The target was a bacterial protein, the PhnA protein N-terminal proteobacterial domain-containing protein.

Target sequence: MSKKSQSKKQERTQSLNYFGKDLVRRCAAHCELCAAGSVPLSIFEVEPVPKEPELKHCLMICELCQQNLLRPKKMQVNHWRCLTTTIWSEVTAAKVVAVVVLQYLAADHAWAQEYLEQAYLDAQEQAWVDDWSL

Starting nanobody (VHH), numbered sequentially along the chain: EVQLVESGGRLVRTGGSLRLSCAASGRTGGEVQNGWFRQAPGKEREVVAAIRLKTGTTWHADFVKGRFTISRDNAKNTVYLQMNSLKPEDTAVYYCAALVQRDEGLRRPYWGQGTQVTVSS

The predicted pose of the binder on its target:
Amino acid sequence: MSKKSQSKKQERTQSLNYFGKDLVRRCAAHCELCAAGSVPLSIFEVEPVPKEPELKHCLMICELCQQNLLRPKKMQVNHWRCLTTTIWSEVTAAKVVAVVVLQYLAADHAWAQEYLEQAYLDAQEQAWVDDWSL
Amino acid sequence: EVQLVESGGRLVRTGGSLRLSCAASGRTGGEVQNGWFRQAPGKEREVVAAIRLKTGTTWHADFVKGRFTISRDNAKNTVYLQMNSLKPEDTAVYYCAALVQRDEGLRRPYWGQGTQVTVSS
Repeated sequence: MSKKSQSKKQERTQSLNYFGKDLVRRCAAHCELCAAGSVPLSIFEVEPVPKEPELKHCLMICELCQQNLLRPKKMQVNHWRCLTTTIWSEVTAAKVVAVVVLQYLAADHAWAQEYLEQAYLDAQEQAWVDDWSL
Repeated sequence: EVQLVESGGRLVRTGGSLRLSCAASGRTGGEVQNGWFRQAPGKEREVVAAIRLKTGTTWHADFVKGRFTISRDNAKNTVYLQMNSLKPEDTAVYYCAALVQRDEGLRRPYWGQGTQVTVSS
């Protein structure tokens, strides 16, 4: 990895950390996907990741949620039972992730399809869900 | 904006029945879905049942299927949860919720204060 590539990643991380005060207040020390408390949380950018960091694309999530999102074919499926609550979130990015994960799981898991039937998306949220997949 | 008030929670014996009510007041209108959630001590809040207002379609969690029924009286702006065959595991604070969409804005959840249901053995 070149020095130029490393410096660019550090600048992005610093820009994301600028959002940190707002994100910490919003998440209230809980993972914004699974609601876990008393665990380390980090900033996660919801796809499609914007060229310049945007607060609305950021979530504070635990490492387990992050690993399950990054390696979907090896995810712990039952971990996502929490998404029945997450689809009611006021945090749009959390709801978008919840629907995308449920769509991925619904092919093989009837409970995920049942949770999807509860979800209600406005046009902007549906467009975001449609812009990416796991 | 929308105010939700639950009622009907009380102590009941195992095998008993209870009906919870949730009355909506304030600036009503724009509700697209109602739900019942519960939270037991030390546990995370979980959805129990939901109803879509436009279609009347209902959903019930597996752990309450066949025992609980969500319904709504649109004229009274009131949603109900009929709870039959109650078990000690159903002991929780029960919250009603409304998902509200006004204009072309984002949908917003509103929550009631909760009503305690206690099921004794």

All structures and binding outcomes described here were predicted by computation, and none was measured.

## Mutant 1: A50M and R52Y

The first mutant carried two swaps in the binder's CDR2. A50 had only grazed the target's W88 and Q118, while R52 had hydrogen-bonded to the backbone of target E117.

With A50M and R52Y introduced, the prediction was looser binding than the starting design's. The mutant could not be placed reliably on the target. Losing the hydrogen bond or crowding in a methionine could have been responsible, but this pair did not separate the two. Neither swap was kept.

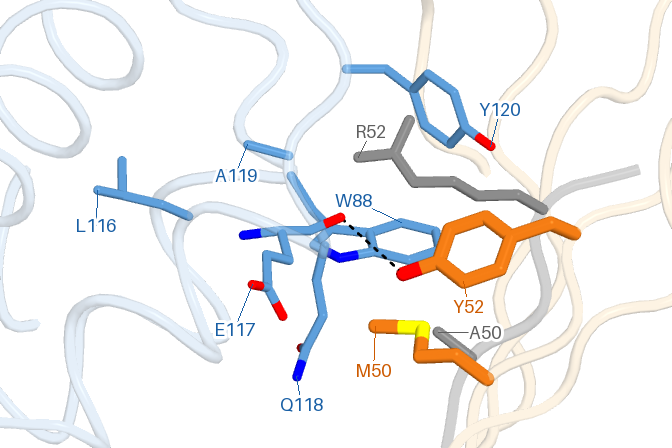
Binder swaps A50M and R52Y near target W88 and L116 to Y120, with old side chains gray, new ones orange and target residues blue. These views use one predicted model apiece and draw its polar contacts as dashes; some don't hold up in repeat predictions, and the text doesn't count them.

## Mutant 2: T57R

T57R put a long, positive side chain at a CDR2 position that had no lasting contact with the target.

Predicted binding after the swap was about unchanged. The arginine found no steady partner either. Elsewhere, binder Q33 settled against target Q118 and binder D62 formed a salt bridge with target R81, while binder R45 lost its backbone hydrogen bond to target T85. These shifts apparently amounted to little, and the starting design remained the best design so far.

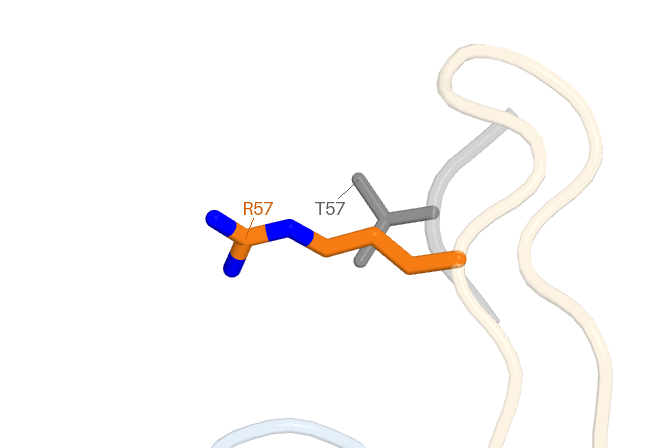
The binder's T57R swap, with no target residue near enough to draw.

## Mutant 3: R52F

R52F replaced the arginine that bonded to the target's E117 backbone with an aromatic ring.

This mutant was expected to bind more weakly than the best design so far. No dependable pose emerged. A phenylalanine side chain cannot donate a hydrogen bond to a backbone carbonyl, which may explain why its bulk was no substitute for arginine.

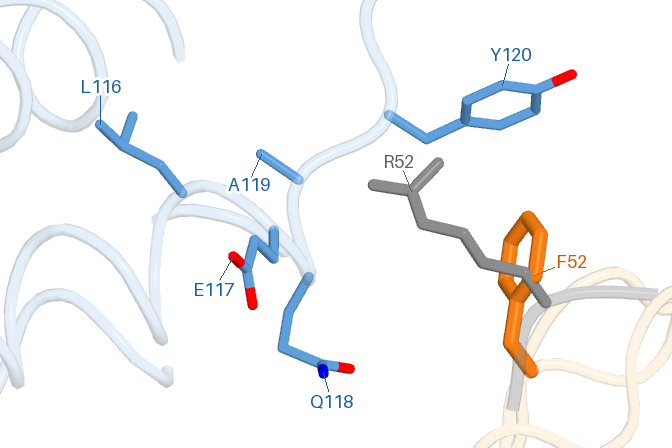
The binder's R52F swap beside target residues L116 to Y120.

## Mutant 4: R52A

R52A cut the same arginine back to a methyl group, removing the atoms that had reached target E117.

The swap was predicted to leave the binder less able to bind the target. Its placement was again uncertain. Since alanine is unlikely to crowd anything, the result pointed to the loss of arginine's own contribution.

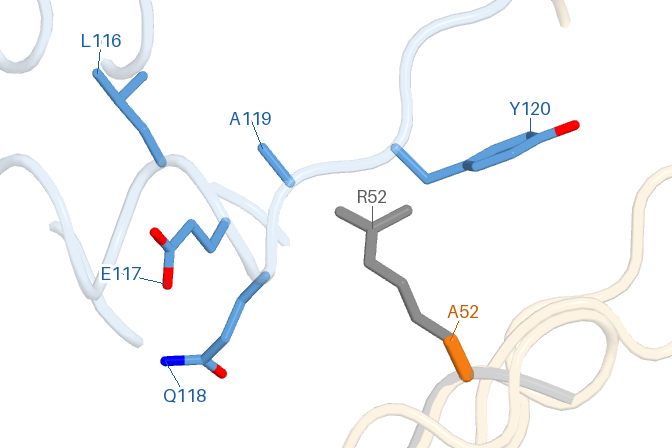
The R52A mutant laid onto the earlier design's pose, beside target L116 to Y120.

## Mutant 5: R107I and P109A

Both swaps fell in CDR3. Binder R107 had rested against target Y120, L121 and D122, hydrogen-bonded to the backbones of the first two, and formed a salt bridge with target E125. It also lay near the target's positively charged K95. Binder P109 had leaned on target E90.

With R107I and P109A introduced, the prediction was much tighter binding. I107 lay against target Y120 and used its backbone to hydrogen-bond with target D122. A109 only brushed target W88 and E90, and binder W59 gained a hydrogen bond to target E114. Relief of the repulsion with K95 may have outweighed the lost salt bridge, or removing proline may have let the loop settle, but neither swap was tested alone. Both were carried forward in the new best design so far.

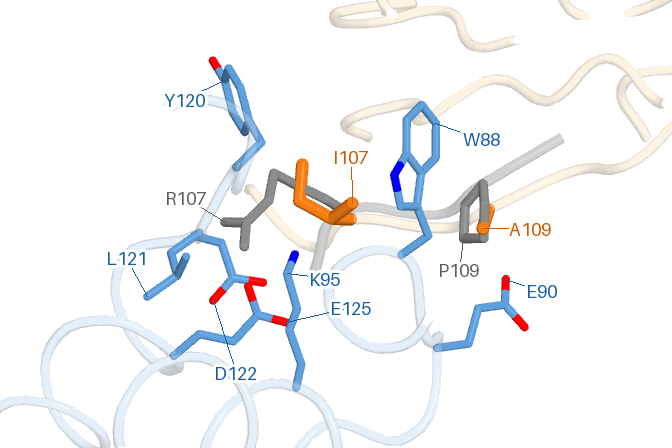
Binder swaps R107I and P109A among target W88, E90, K95, Y120, L121, D122 and E125.

## Mutant 6: L99V

L99V shortened a CDR3 leucine that sat against the target's W88.

Predicted binding after the swap was sharply reduced. V99 still met W88, but the backbone hydrogen bond from binder I107 to target D122 disappeared. Valine is shorter and branches closer to the backbone, so it may have disturbed the seating of the loop.

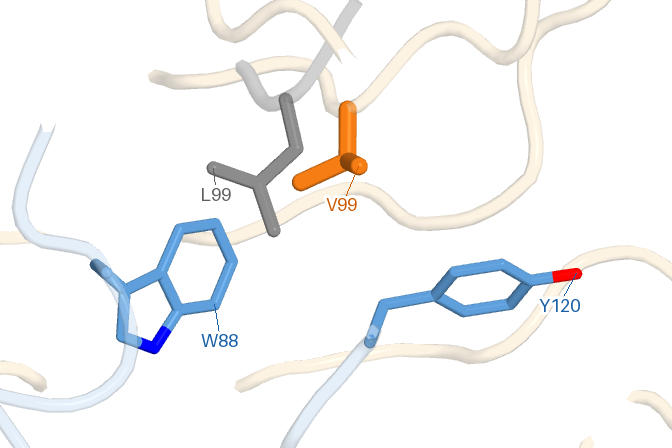
The binder's L99V swap beside target W88 and Y120.

## Mutant 7: L99I

L99I kept the size and hydrophobicity of the leucine facing target W88 and moved only its branch point.

This mutant was expected to bind far more weakly than the best design so far. I99 still touched W88, and the contacts did not explain the drop. Isoleucine and valine both branch at the beta carbon, which suggested that shape mattered here.

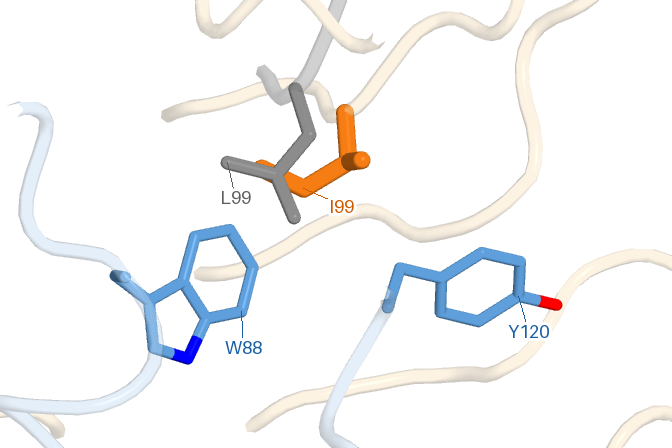
The binder's L99I swap next to target W88 and Y120.

## Mutant 8: L99R

L99R exchanged the same leucine, a nonpolar partner for target W88, for a longer, charged residue.

The swap was predicted to leave the binder much less able to bind. No trustworthy pose was found. Arginine can stack on tryptophan, but here it may have fitted poorly or been costly to bury. Leucine stayed.

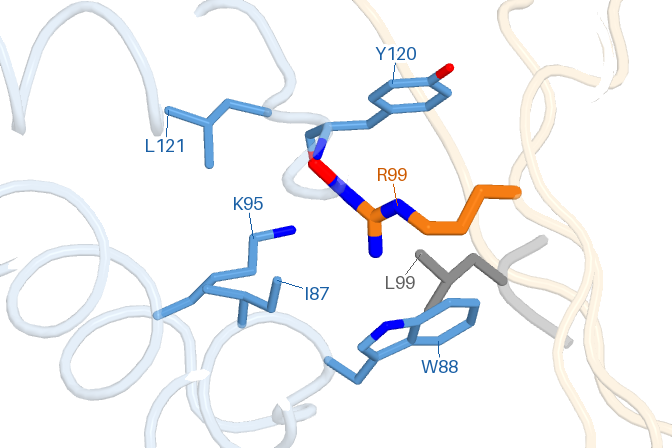
The binder's L99R swap with target I87, W88, K95, Y120 and L121.

## Mutant 9: N34H and R108E

N34H enlarged a CDR1 residue that only skimmed target W88. R108E reversed the charge of a CDR3 residue with no regular target partner.

With both introduced, the prediction was much looser binding. Neither new residue gained a contact, yet the binder shifted, and its W59 and I107 lost their respective hydrogen bonds to target E114 and D122. One or both swaps may have altered how the loops were supported, and the pair was dropped.

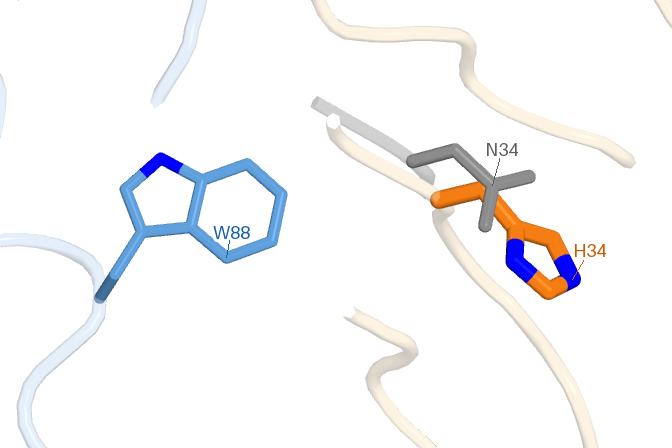
The binder's N34H swap near target W88.

## Mutant 10: G35Y

G35Y placed a large ring in CDR1, where glycine had made only glancing contact with target W88.

Predicted binding after the swap was greatly reduced. The binder took a different pose, with Y35 against target V24. Glycine's lack of a side chain had probably left room for W88, and filling that space may have displaced the binder.

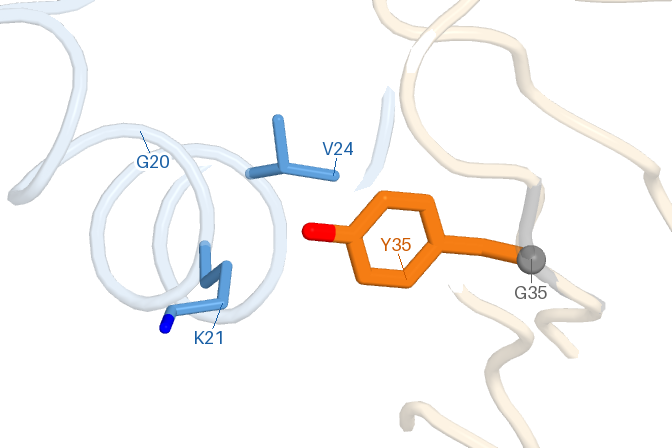
The G35Y swap near target G20, K21 and V24, with the old binder laid onto the new pose.

## Mutant 11: R52K

In the best design so far, binder R52 hydrogen-bonded to the backbones of target E117 and Q118 and lay against target Y120. R52K preserved its positive charge.

This mutant was expected to bind more weakly than that design. K52 kept the bond to E117 and touched Q118, but lost the Q118 hydrogen bond and the Y120 contact. Binder W59 also lost its bond to target E114. Charge alone seemed insufficient, perhaps because arginine's broad, flat tip can span neighboring carbonyls while resting on a ring.

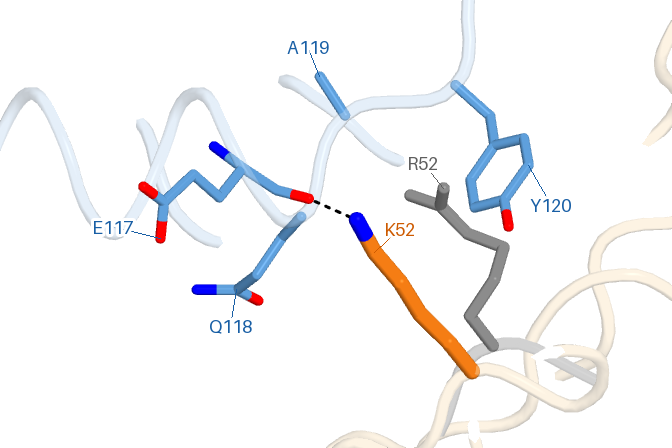
The binder's R52K swap beside target E117, Q118, A119 and Y120.

## Mutant 12: Q33R

Q33R altered a CDR1 glutamine that both pressed on target W88 and hydrogen-bonded to the backbone of target Q118.

The swap was predicted to leave the binder far less able to bind. The pose was too uncertain to read contacts from. A longer, charged side chain may have been unable to fill both of glutamine's roles in the same space.

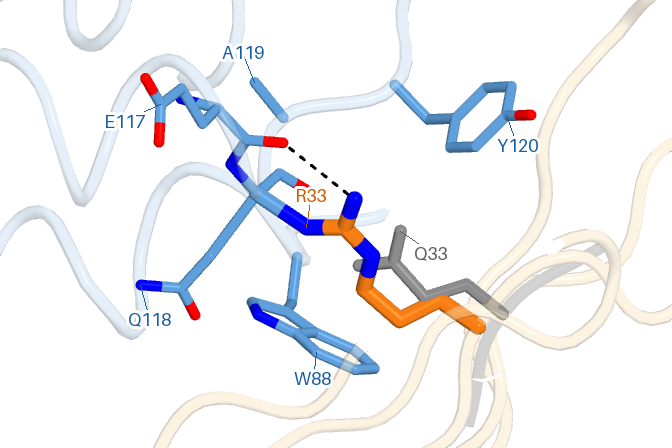
The binder's Q33R swap with target W88 and E117 to Y120.

## Mutant 13: L106E

L106E put a negative charge in CDR3, where leucine had only lightly touched target D122 and Q124.

With L106E introduced, the prediction was tighter binding. E106 merely grazed D122. Elsewhere, binder A50 came to rest on target Q118, and binder W59 lost its hydrogen bond to target E114. These contacts did not clearly explain the gain, though glutamate may have suited a water-facing edge better than leucine. The swap was kept, making this mutant the best design so far.

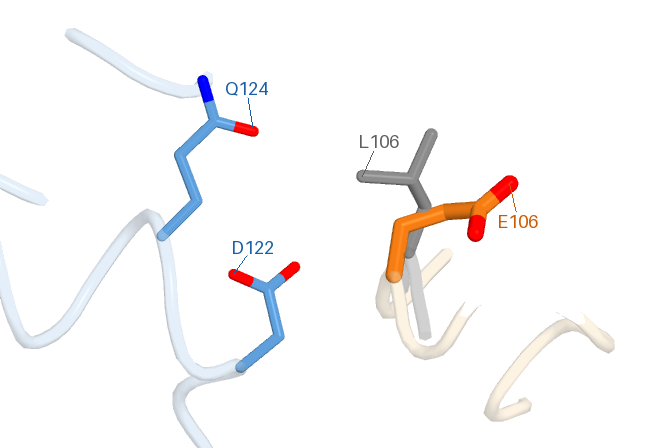
The binder's L106E swap near target D122 and Q124.

## Mutant 14: R52Y and W59R

These swaps traded the places of an arginine and an aromatic residue in CDR2. Binder R52 had bonded to the backbones of target E117 and Q118 and touched target Y120, while binder W59 had covered target E114, E117 and Q118.

Predicted binding after R52Y and W59R was sharply reduced. No reliable pose was obtained. An arginine at 59 apparently could not make up for the one removed at 52, although losing tryptophan's broad surface may also have contributed.

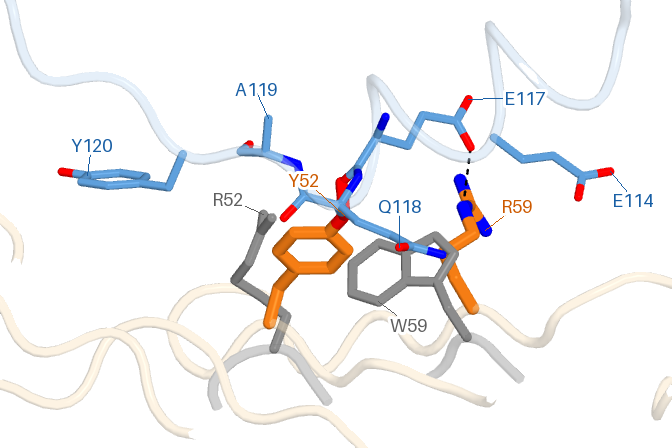
Binder swaps R52Y and W59R beside target E114 and E117 to Y120.

## Mutant 15: R52L

R52L put a nonpolar side chain in place of the arginine that held the target's E117 and Q118 backbones and leaned on its Y120.

This mutant was expected to bind far more weakly than the best design so far. It could not be positioned with confidence and was set aside. Leucine's side chain offers no hydrogen bond donors, which fitted the idea that this position depended on gripping the target's backbone.

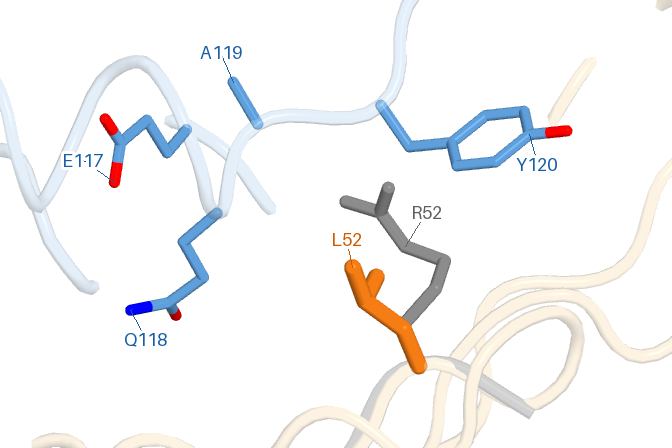
The R52L mutant laid onto the earlier design's pose, beside target E117 to Y120.

## The resulting design

The best design overall combined L106E, R107I and P109A. It was predicted to bind far better than the start, with moderate confidence in the modelled interface.

Final sequence: EVQLVESGGRLVRTGGSLRLSCAASGRTGGEVQNGWFRQAPGKEREVVAAIRLKTGTTWHADFVKGRFTISRDNAKNTVYLQMNSLKPEDTAVYYCAALVQRDEGEIRAYWGQGTQVTVSS

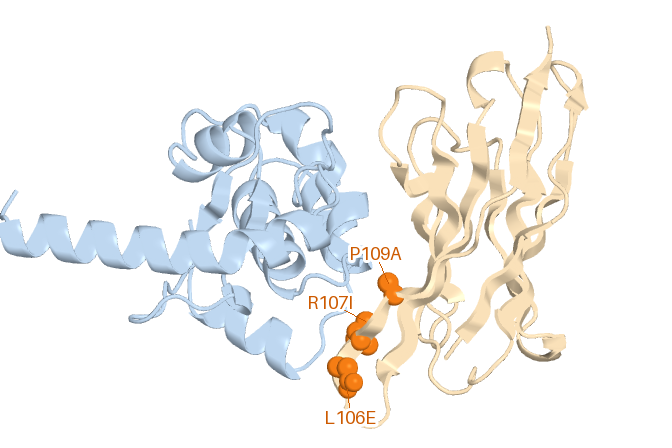
The whole final complex, with the target pale blue, the binder pale orange and the side chains changed from the start as orange spheres.

The predictions favored a close fit around target W88, supplied by binder Q33, F37, A97 and L99. They preferred glutamine to arginine at 33, leucine to beta-branched or charged residues at 99, and glycine to a bulky ring at nearby 35.

Along the target's E114 to Y120 stretch, they favored arginine at binder position 52, probably for its hydrogen bonds to the backbone. Every replacement tried, even lysine, lowered predicted binding. Binder A50 and W59 added small and aromatic contact surfaces there, though neither was swapped alone.

In CDR3, they favored glutamate at 106 and, as a pair, nonpolar I107 against target Y120 and D122 with small A109, whose backbone bonded to target E90 in the final model. Overall, the predictions argued against restoring arginine and proline to that pair, crowding target W88, or giving up binder R52.